Binding this site on an ABM domain-containing protein from Chloroflexota means covering hydrophobic side chains that lie among charged and polar ones. A binder has to bury the former while leaving the latter with hydrogen-bond partners or access to water.

Target sequence: MSEPIIFITTSQIEAGALDKCKDAFFKSVEFLEANGPQLLAAVCVDENELRAHSIQVHQDSESILAHWQLSDPYMRDVMQYLTTTRVDFYGQPNESVMEGMRRLSSQGTVISVTPRLVGFIRLSDKQ

Starting design, a 66-residue minibinder: HPYESAIQFWLVMQAFGNYRAAAREYGGEELKQNFRKELEELLAIYEKKGDEQAARAVKFVLEKLD

Predicted complex (target, then binder):
């Protein structure tokens, strides 16, 4: 059984774009809840610092790749108002995920990977 | 590779973010025209490859420059 992977995307929101960015995030998360493969998706915003954290939990790396391929129709709206500063992985993404992340790193996005030491996930329908 | 188009989309949108930051700091028509030229070159590449998602992202950003 694959170990779950957590990733957190941290982004800076453009000054003056907070409400538009929040609206786009709301629609994106609704789309992902209906269509996406992740076990968890949450967006947390520090409105004073204009900093967003998009937190996702995936069953495995293939789930992450499927999320990328989904082409969330609201992600363009989100990204026009923010710039991603870092992506932090907790777990070990496979080489396909890391290849994509290295390309973002070449544009200045900080990428980190911290392998799992120990943990569990409690799924309500699986016991 | 099925994830390639999504990564190219992300890279285009990150480049736009970097451009906006530079434009706020320095501004000017030269910066905008240089970025437009880069985007037009990318668009030609993505259209030749048939990468519709990446091409739409480039077109979207080009429209925002006008």
């Amino acid at each position: 059984m694959s170990e779950p992977i957590i990733f957190i995307t941290t982004s800076q929101i453009e000054a003056g774009a907070l409400d538009k960015c929040k609206d786009a995030f709301f629609k994106s998360v609704e789309f992902l809840e209906a269509n996406g493969p992740q076990l968890l998706a949450a967006v947390c915003v520090d409105e004073n610092e204009l900093r967003a954290h998009s937190i996702q939990v995936h069953q495995d790396s293939e789930s992450i790749l499927a999320h990328w391929q989904l082409s969330d129709p609201y992600m363009r709206d989100v990204m026009q108002y923010l710039t991603t500063t870092r992506v932090d992985f907790y777990g070990q993404p496979n080489e396909s995920v890391m290849e994509g992340m290295r390309r973002l790193s070449s544009q200045g996005t900080v990428i980190s990977v911290t392998p799992r030491l120990v943990g569990f996930i409690r799924l309500s329908d699986k016991q | 590779h099925p994830y390639e188009s999504a990564i190219q989309f992300w890279l285009v949108m990150q480049a736009f973010g970097n451009y906006r930051a530079a434009a706020r700091e320095y501004g000017g028509e030269e910066l905008k025209q240089n970025f437009r030229k880069e985007l037009e070159e990318l668009l030609a590449i993505y259209e030749k490859k048939g990468d519709e998602q990446a091409a739409r992202a480039v077109k979207f950003v080009l429209e925002k420059l006008d």

All structures and binding effects here are computational predictions, with no experimental measurement behind them. The binder's first helix lies along the site, with support from its third. Each candidate carries edits to the binder and is compared with the template, the best design up to that point.

## Candidate 1

H1N+W10L is predicted to bind better. W10 contacts target W68, M79, M101 and L104, whereas L10 meets W68 and M75. N1 only grazes target E99, and binder Y3 gains a hydrogen bond to target E62. The smaller leucine may let the helix settle more comfortably, although neither edit is tested alone. Both enter the template.

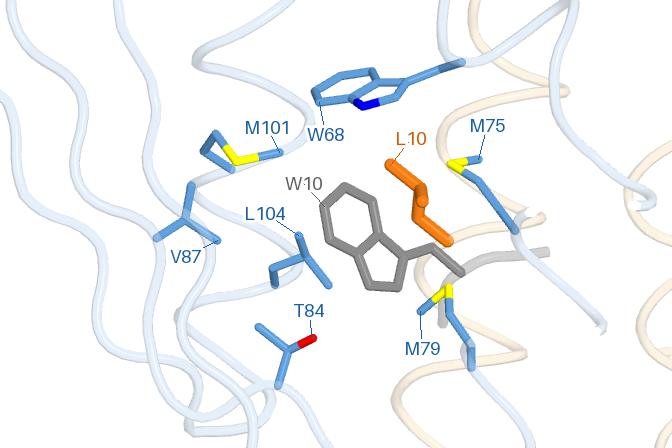
W10L is shown with the old side chain in gray, the new one in orange and target residues, including W68, M75 and M79, in blue. Throughout, dashed lines are the polar contacts of just the one model drawn; the description keeps to bonds found in a majority of the models.

## Candidate 2

F9N+G17L+R20L is predicted to bind far worse, and no reliable complex emerges. In the template, F9 rests against target D72, M75 and R76, and G17 hydrogen-bonds through its backbone to target T83. R20 pairs with target E14 and bonds to the backbone of M79, Q80 and L82. Leucine cannot supply those side-chain bonds, and may also crowd the close approach at position 17.

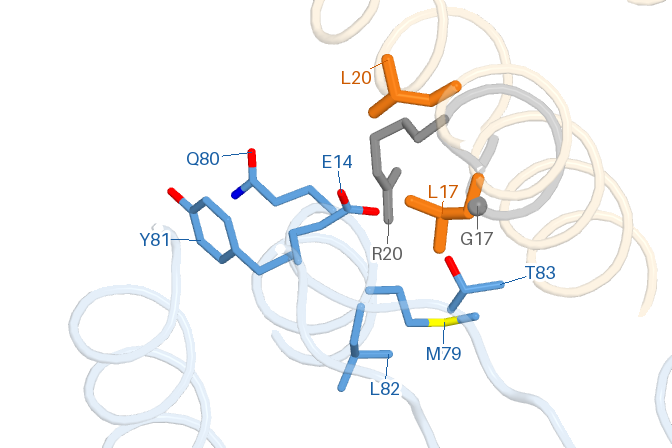
R20L and G17L are laid onto the template's pose beside target E14, Q80 and T83.

## Candidate 3

With L10A+Q14L, predicted binding is far worse and the binder's placement is uncertain. Alanine probably falls short of target W68 and M75, which L10 reaches. Leucine lacks the amide with which binder Q14 bonds to target T109 and the T84 backbone. Either loss could be responsible.

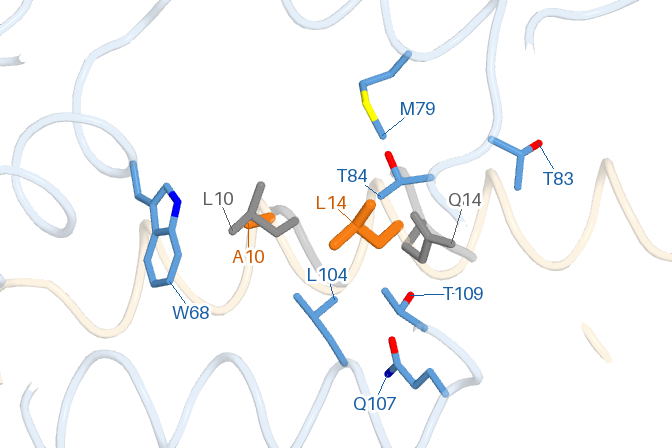
Q14L and L10A appear with target W68, T84 and T109.

## Candidate 4

E4I+L11K+R56F is also predicted to bind far worse, with no dependable binding mode. The edits remove the charges that pair binder E4 with target R103 and binder R56 with target D72. Lysine also replaces a leucine lying against target R103 and L104, where a positive charge is plausibly unwelcome.

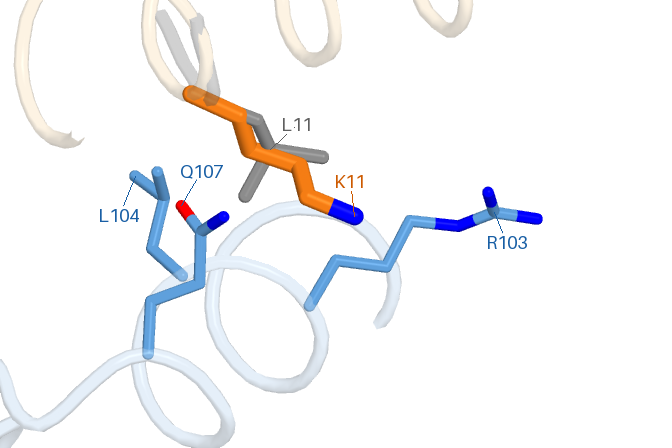
L11K is shown beside target R103, L104 and Q107.

## Candidate 5

R36K+D66N is predicted to bind about as well as the template, which is retained. Neither position has a lasting contact with the target before or after, consistent with the neutral result for these conservative edits.

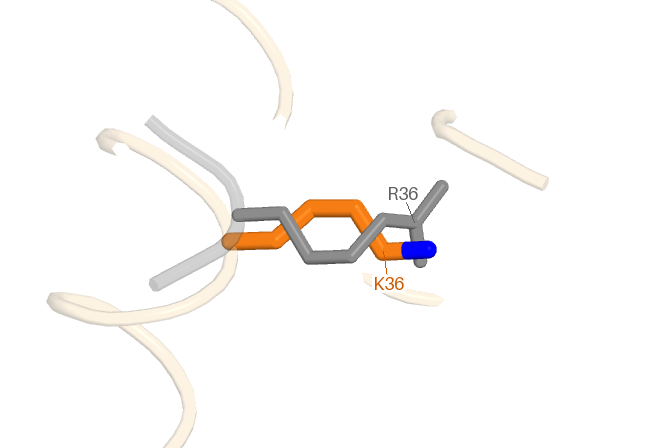
R36K is shown with no target residue near enough to draw.

## Candidate 6

For A6L+A15Y+F60N, the prediction is far worse binding, without a well-defined complex. A6 sits against target W68 and Q69, and binder A15 just reaches target Q107, so larger side chains may not fit. Asparagine also gives up the broad ring that F60 lays against target R76 and Q80.

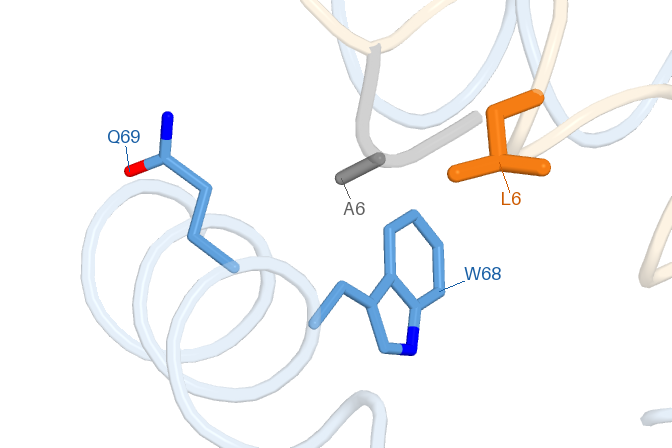
A6L is overlaid on the template's pose next to target W68 and Q69.

## Candidate 7

F9I+R24K+F60I is predicted to bind far worse, and its position on the target is unresolved. Lysine keeps the charge with which R24 pairs with target E14, so suspicion falls more on the phenylalanines, both of which contact target R76. Isoleucine is hydrophobic too, but shorter and branched near the backbone, so it may fit poorly.

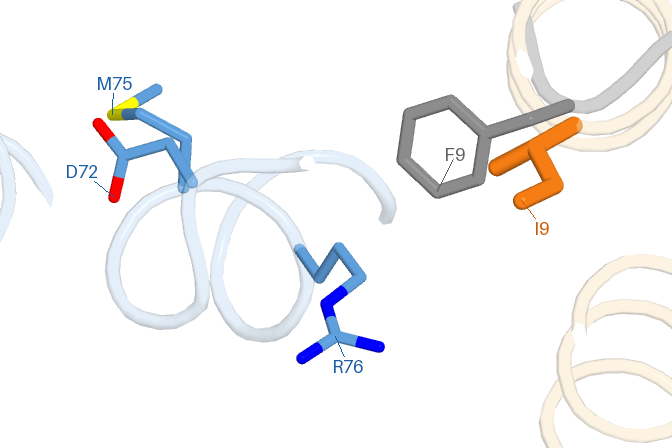
F9I appears with target D72, M75 and R76.

## Candidate 8

F16Y+N18R is predicted to bind worse. Y16 keeps the contact with target Q80, and R18 preserves the hydrogen bond to the target Q107 backbone while also engaging its side chain. Elsewhere, binder F9 and Q53 lose touch with target D72 but find other partners. These contacts do not clearly explain the decline.

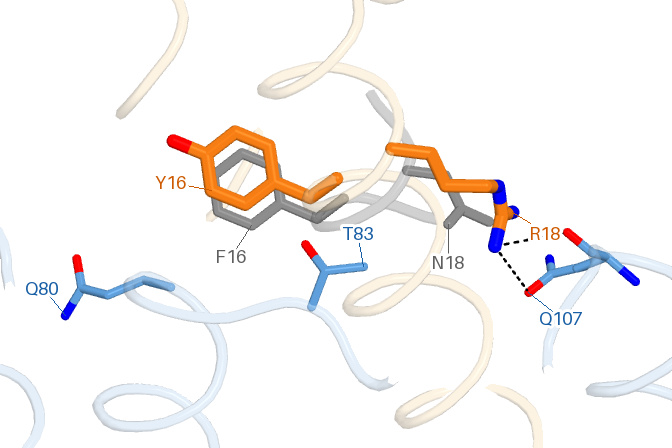
N18R and F16Y are shown with target Q80, T83 and Q107.

## Candidate 9

Predicted binding is worse for A6P+R20K. K20 retains the salt bridge to target E14 and the bond to the Q80 backbone, but not those to M79 and L82. This suggests that arginine's branched array of donors matters beyond its charge. P6 still touches target W68 and Q69, though proline may strain the helix.

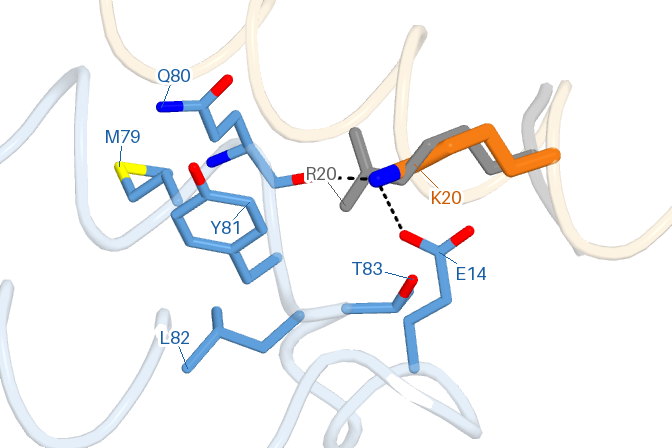
R20K is shown beside target E14, M79, Q80 and L82.

## Candidate 10

P2K+F9M+K48E is predicted to bind better. Where P2 only brushes target Q69, K2 hydrogen-bonds to it through the backbone, plausibly because lysine has the amide hydrogen that proline lacks. Flexible M9 keeps the contacts with target M75 and R76 and drops that with D72. Position 48 stays off the interface. The gain, which no edit can claim alone, comes despite binder R56 nearing the like-charged target R76. All three edits are carried forward.

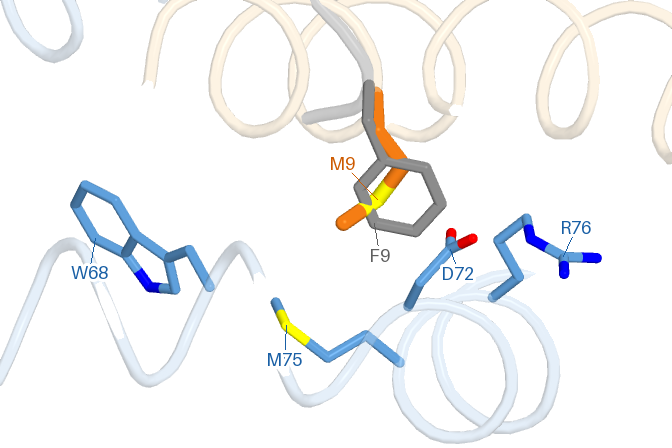
F9M appears with target W68, D72, M75 and R76.

## Candidate 11

L11V+A21I is predicted to bind better and becomes the template. V11 keeps the contact with target R103 and the backbone hydrogen bond to Q107, but gives up leucine's packing against L104 and Q107. I21 reaches target T83, which A21 does not. Binder I7 and Q14 also gain contact with target R103 and Q107, respectively. Added coverage and a closer-seated helix may both contribute.

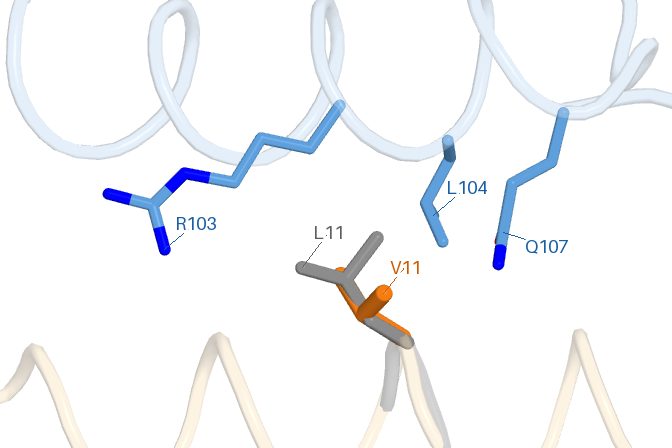
L11V is shown beside target R103, L104 and Q107.

## Candidate 12

I7V+L10W is predicted to bind far worse. V7 keeps target G100 but no longer reaches R103. The restored tryptophan trades target M75 for M79 and L104, while binder Q8 loses its hydrogen bond to target R103 and binder F16 loses contact with target Q80. As in candidate 1, the leucine version fares better, suggesting that the large ring displaces the helix, though I7V may share the cost.

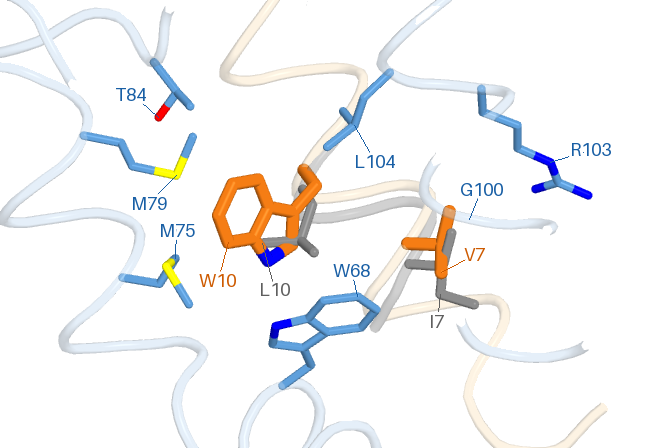
L10W and I7V appear with target W68, M75, G100 and R103.

## Candidate 13

With K2P+Q8R+I21V, predicted binding is far worse and no trustworthy arrangement is found. Proline returns where K2 bonds to target Q69, and valine shortens the side chain touching target T83. Arginine replaces a hydrogen-bond partner of target R103 with a like charge, which probably repels it.

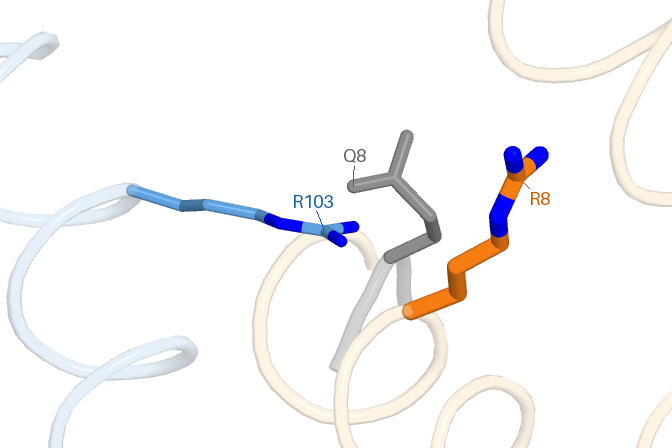
Q8R is shown next to target R103.

## Candidate 14

K2S+Y3T+R24K is predicted to bind worse. S2 touches target Q69 without the backbone bond. T3 bonds to Q69 instead, but forfeits tyrosine's hydrogen bond to target E62 and its contact with L65. K24 forms a salt bridge with target E14, which R24 only skims in this template. That gain apparently does not offset the losses near the binder's N-terminus.

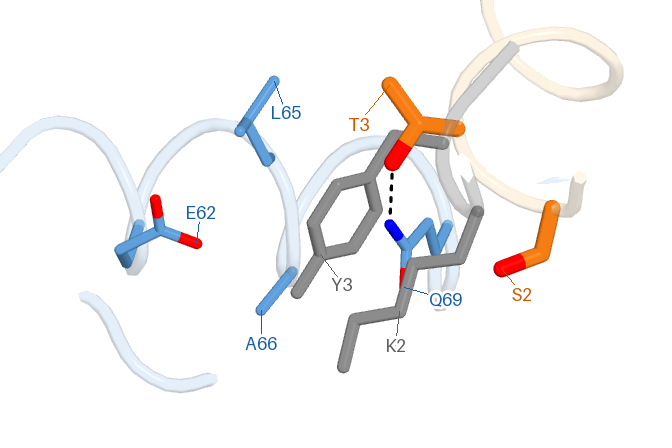
Y3T and K2S are shown with target E62, L65 and Q69.

## Candidate 15

Q8T+M13L is likewise predicted to bind worse. T8 still hydrogen-bonds to target R103, and L13 adds target M75 to methionine's contacts with R76 and M79. However, binder I7, M9 and Q14 lose contact with target R103, R76 and Q107, respectively. The branched replacements may shift the helix slightly.

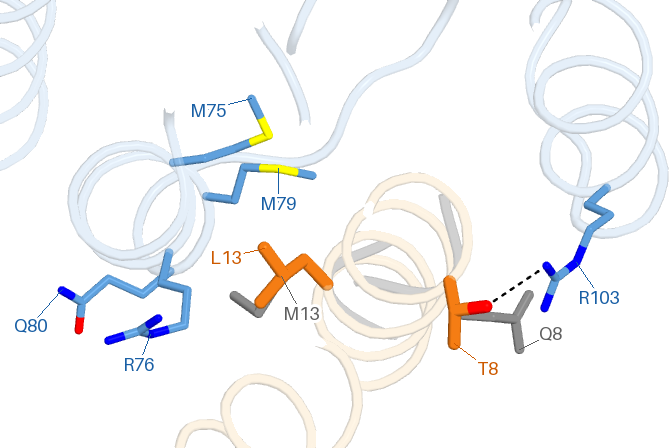
M13L and Q8T appear with target M75, R76, M79 and R103.

## Candidate 16

The prediction for E4D+A6L is far worse binding. Aspartate keeps the charge of E4 but loses the salt bridge to target R103, presumably for lack of reach. L6 touches target W68 but not Q69, and binder K2, Y3 and Q8 lose their hydrogen bonds to the target. Together with candidate 6, this hints that leucine at position 6 pushes the helix away.

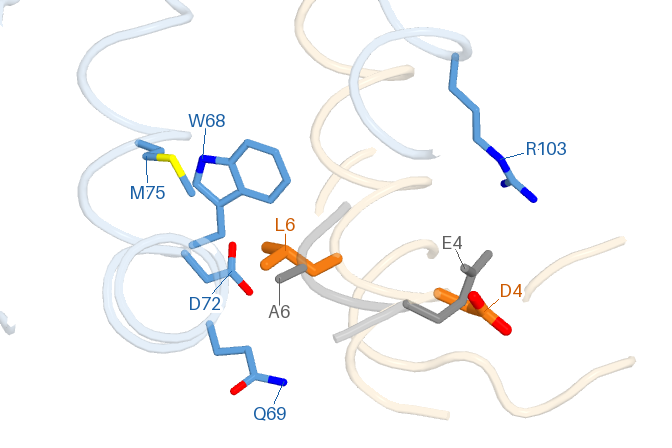
A6L and E4D are shown with target W68, Q69 and R103.

## Candidate 17

E4F+K64L is predicted to bind far worse. F4 lies against target E99 in place of the salt bridge to R103, and L64 scarcely meets target Q80, to which K64 hydrogen-bonds. Binder K2 and Y3 again lose their bonds to target Q69 and E62. Hydrophobic groups seem poor substitutes at these polar positions.

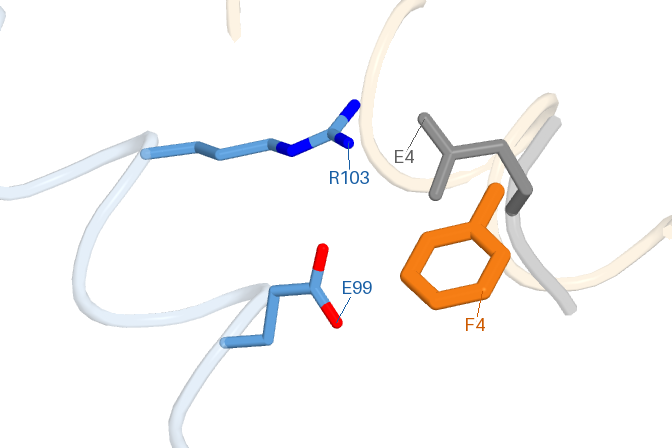
E4F appears beside target E99 and R103.

## The final design

Candidate 11 is the best design overall, carrying H1N+P2K+F9M+W10L+L11V+A21I+K48E. It is predicted to bind far better than the start, and its interface is modelled with confidence.

Final sequence: NKYESAIQMLVVMQAFGNYRIAAREYGGEELKQNFRKELEELLAIYEEKGDEQAARAVKFVLEKLD

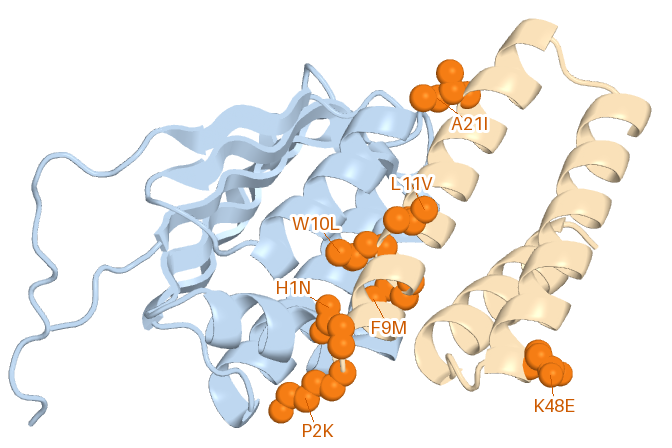
The final complex is shown with the target in pale blue, the binder in pale orange and side chains that differ from the start as orange spheres.

## What the target wants

Because every candidate combines edits, preferences at single positions are inferences. Along the first helix, the predictions favor moderately sized hydrophobic side chains: L10 against target W68 and M75, M9 and M13 against target R76 and its neighboring methionines, and I7 and V11 beside target R103. They also favor small residues at binder positions 6 and 17, I21 against target T83, and aromatic F60 over target R76 and Q80.

Around this core, the predictions favor polar groups with enough reach. Binder E4 and Q8 engage target R103, Y3 reaches target E62, and the K2 backbone meets target Q69. Binder Q14 bonds to target T84 and T109, R20 links target E14 with nearby backbone, and R56 and K64 meet target D72 and Q80.

The predictions weigh against extra bulk at binder positions 6 and 10, proline at 2 or 6, positive charge near target R103, and shortening these polar partners or making them hydrophobic. Extra contacts at one residue do not by themselves signal better predicted binding, since they can come with losses elsewhere along the helix.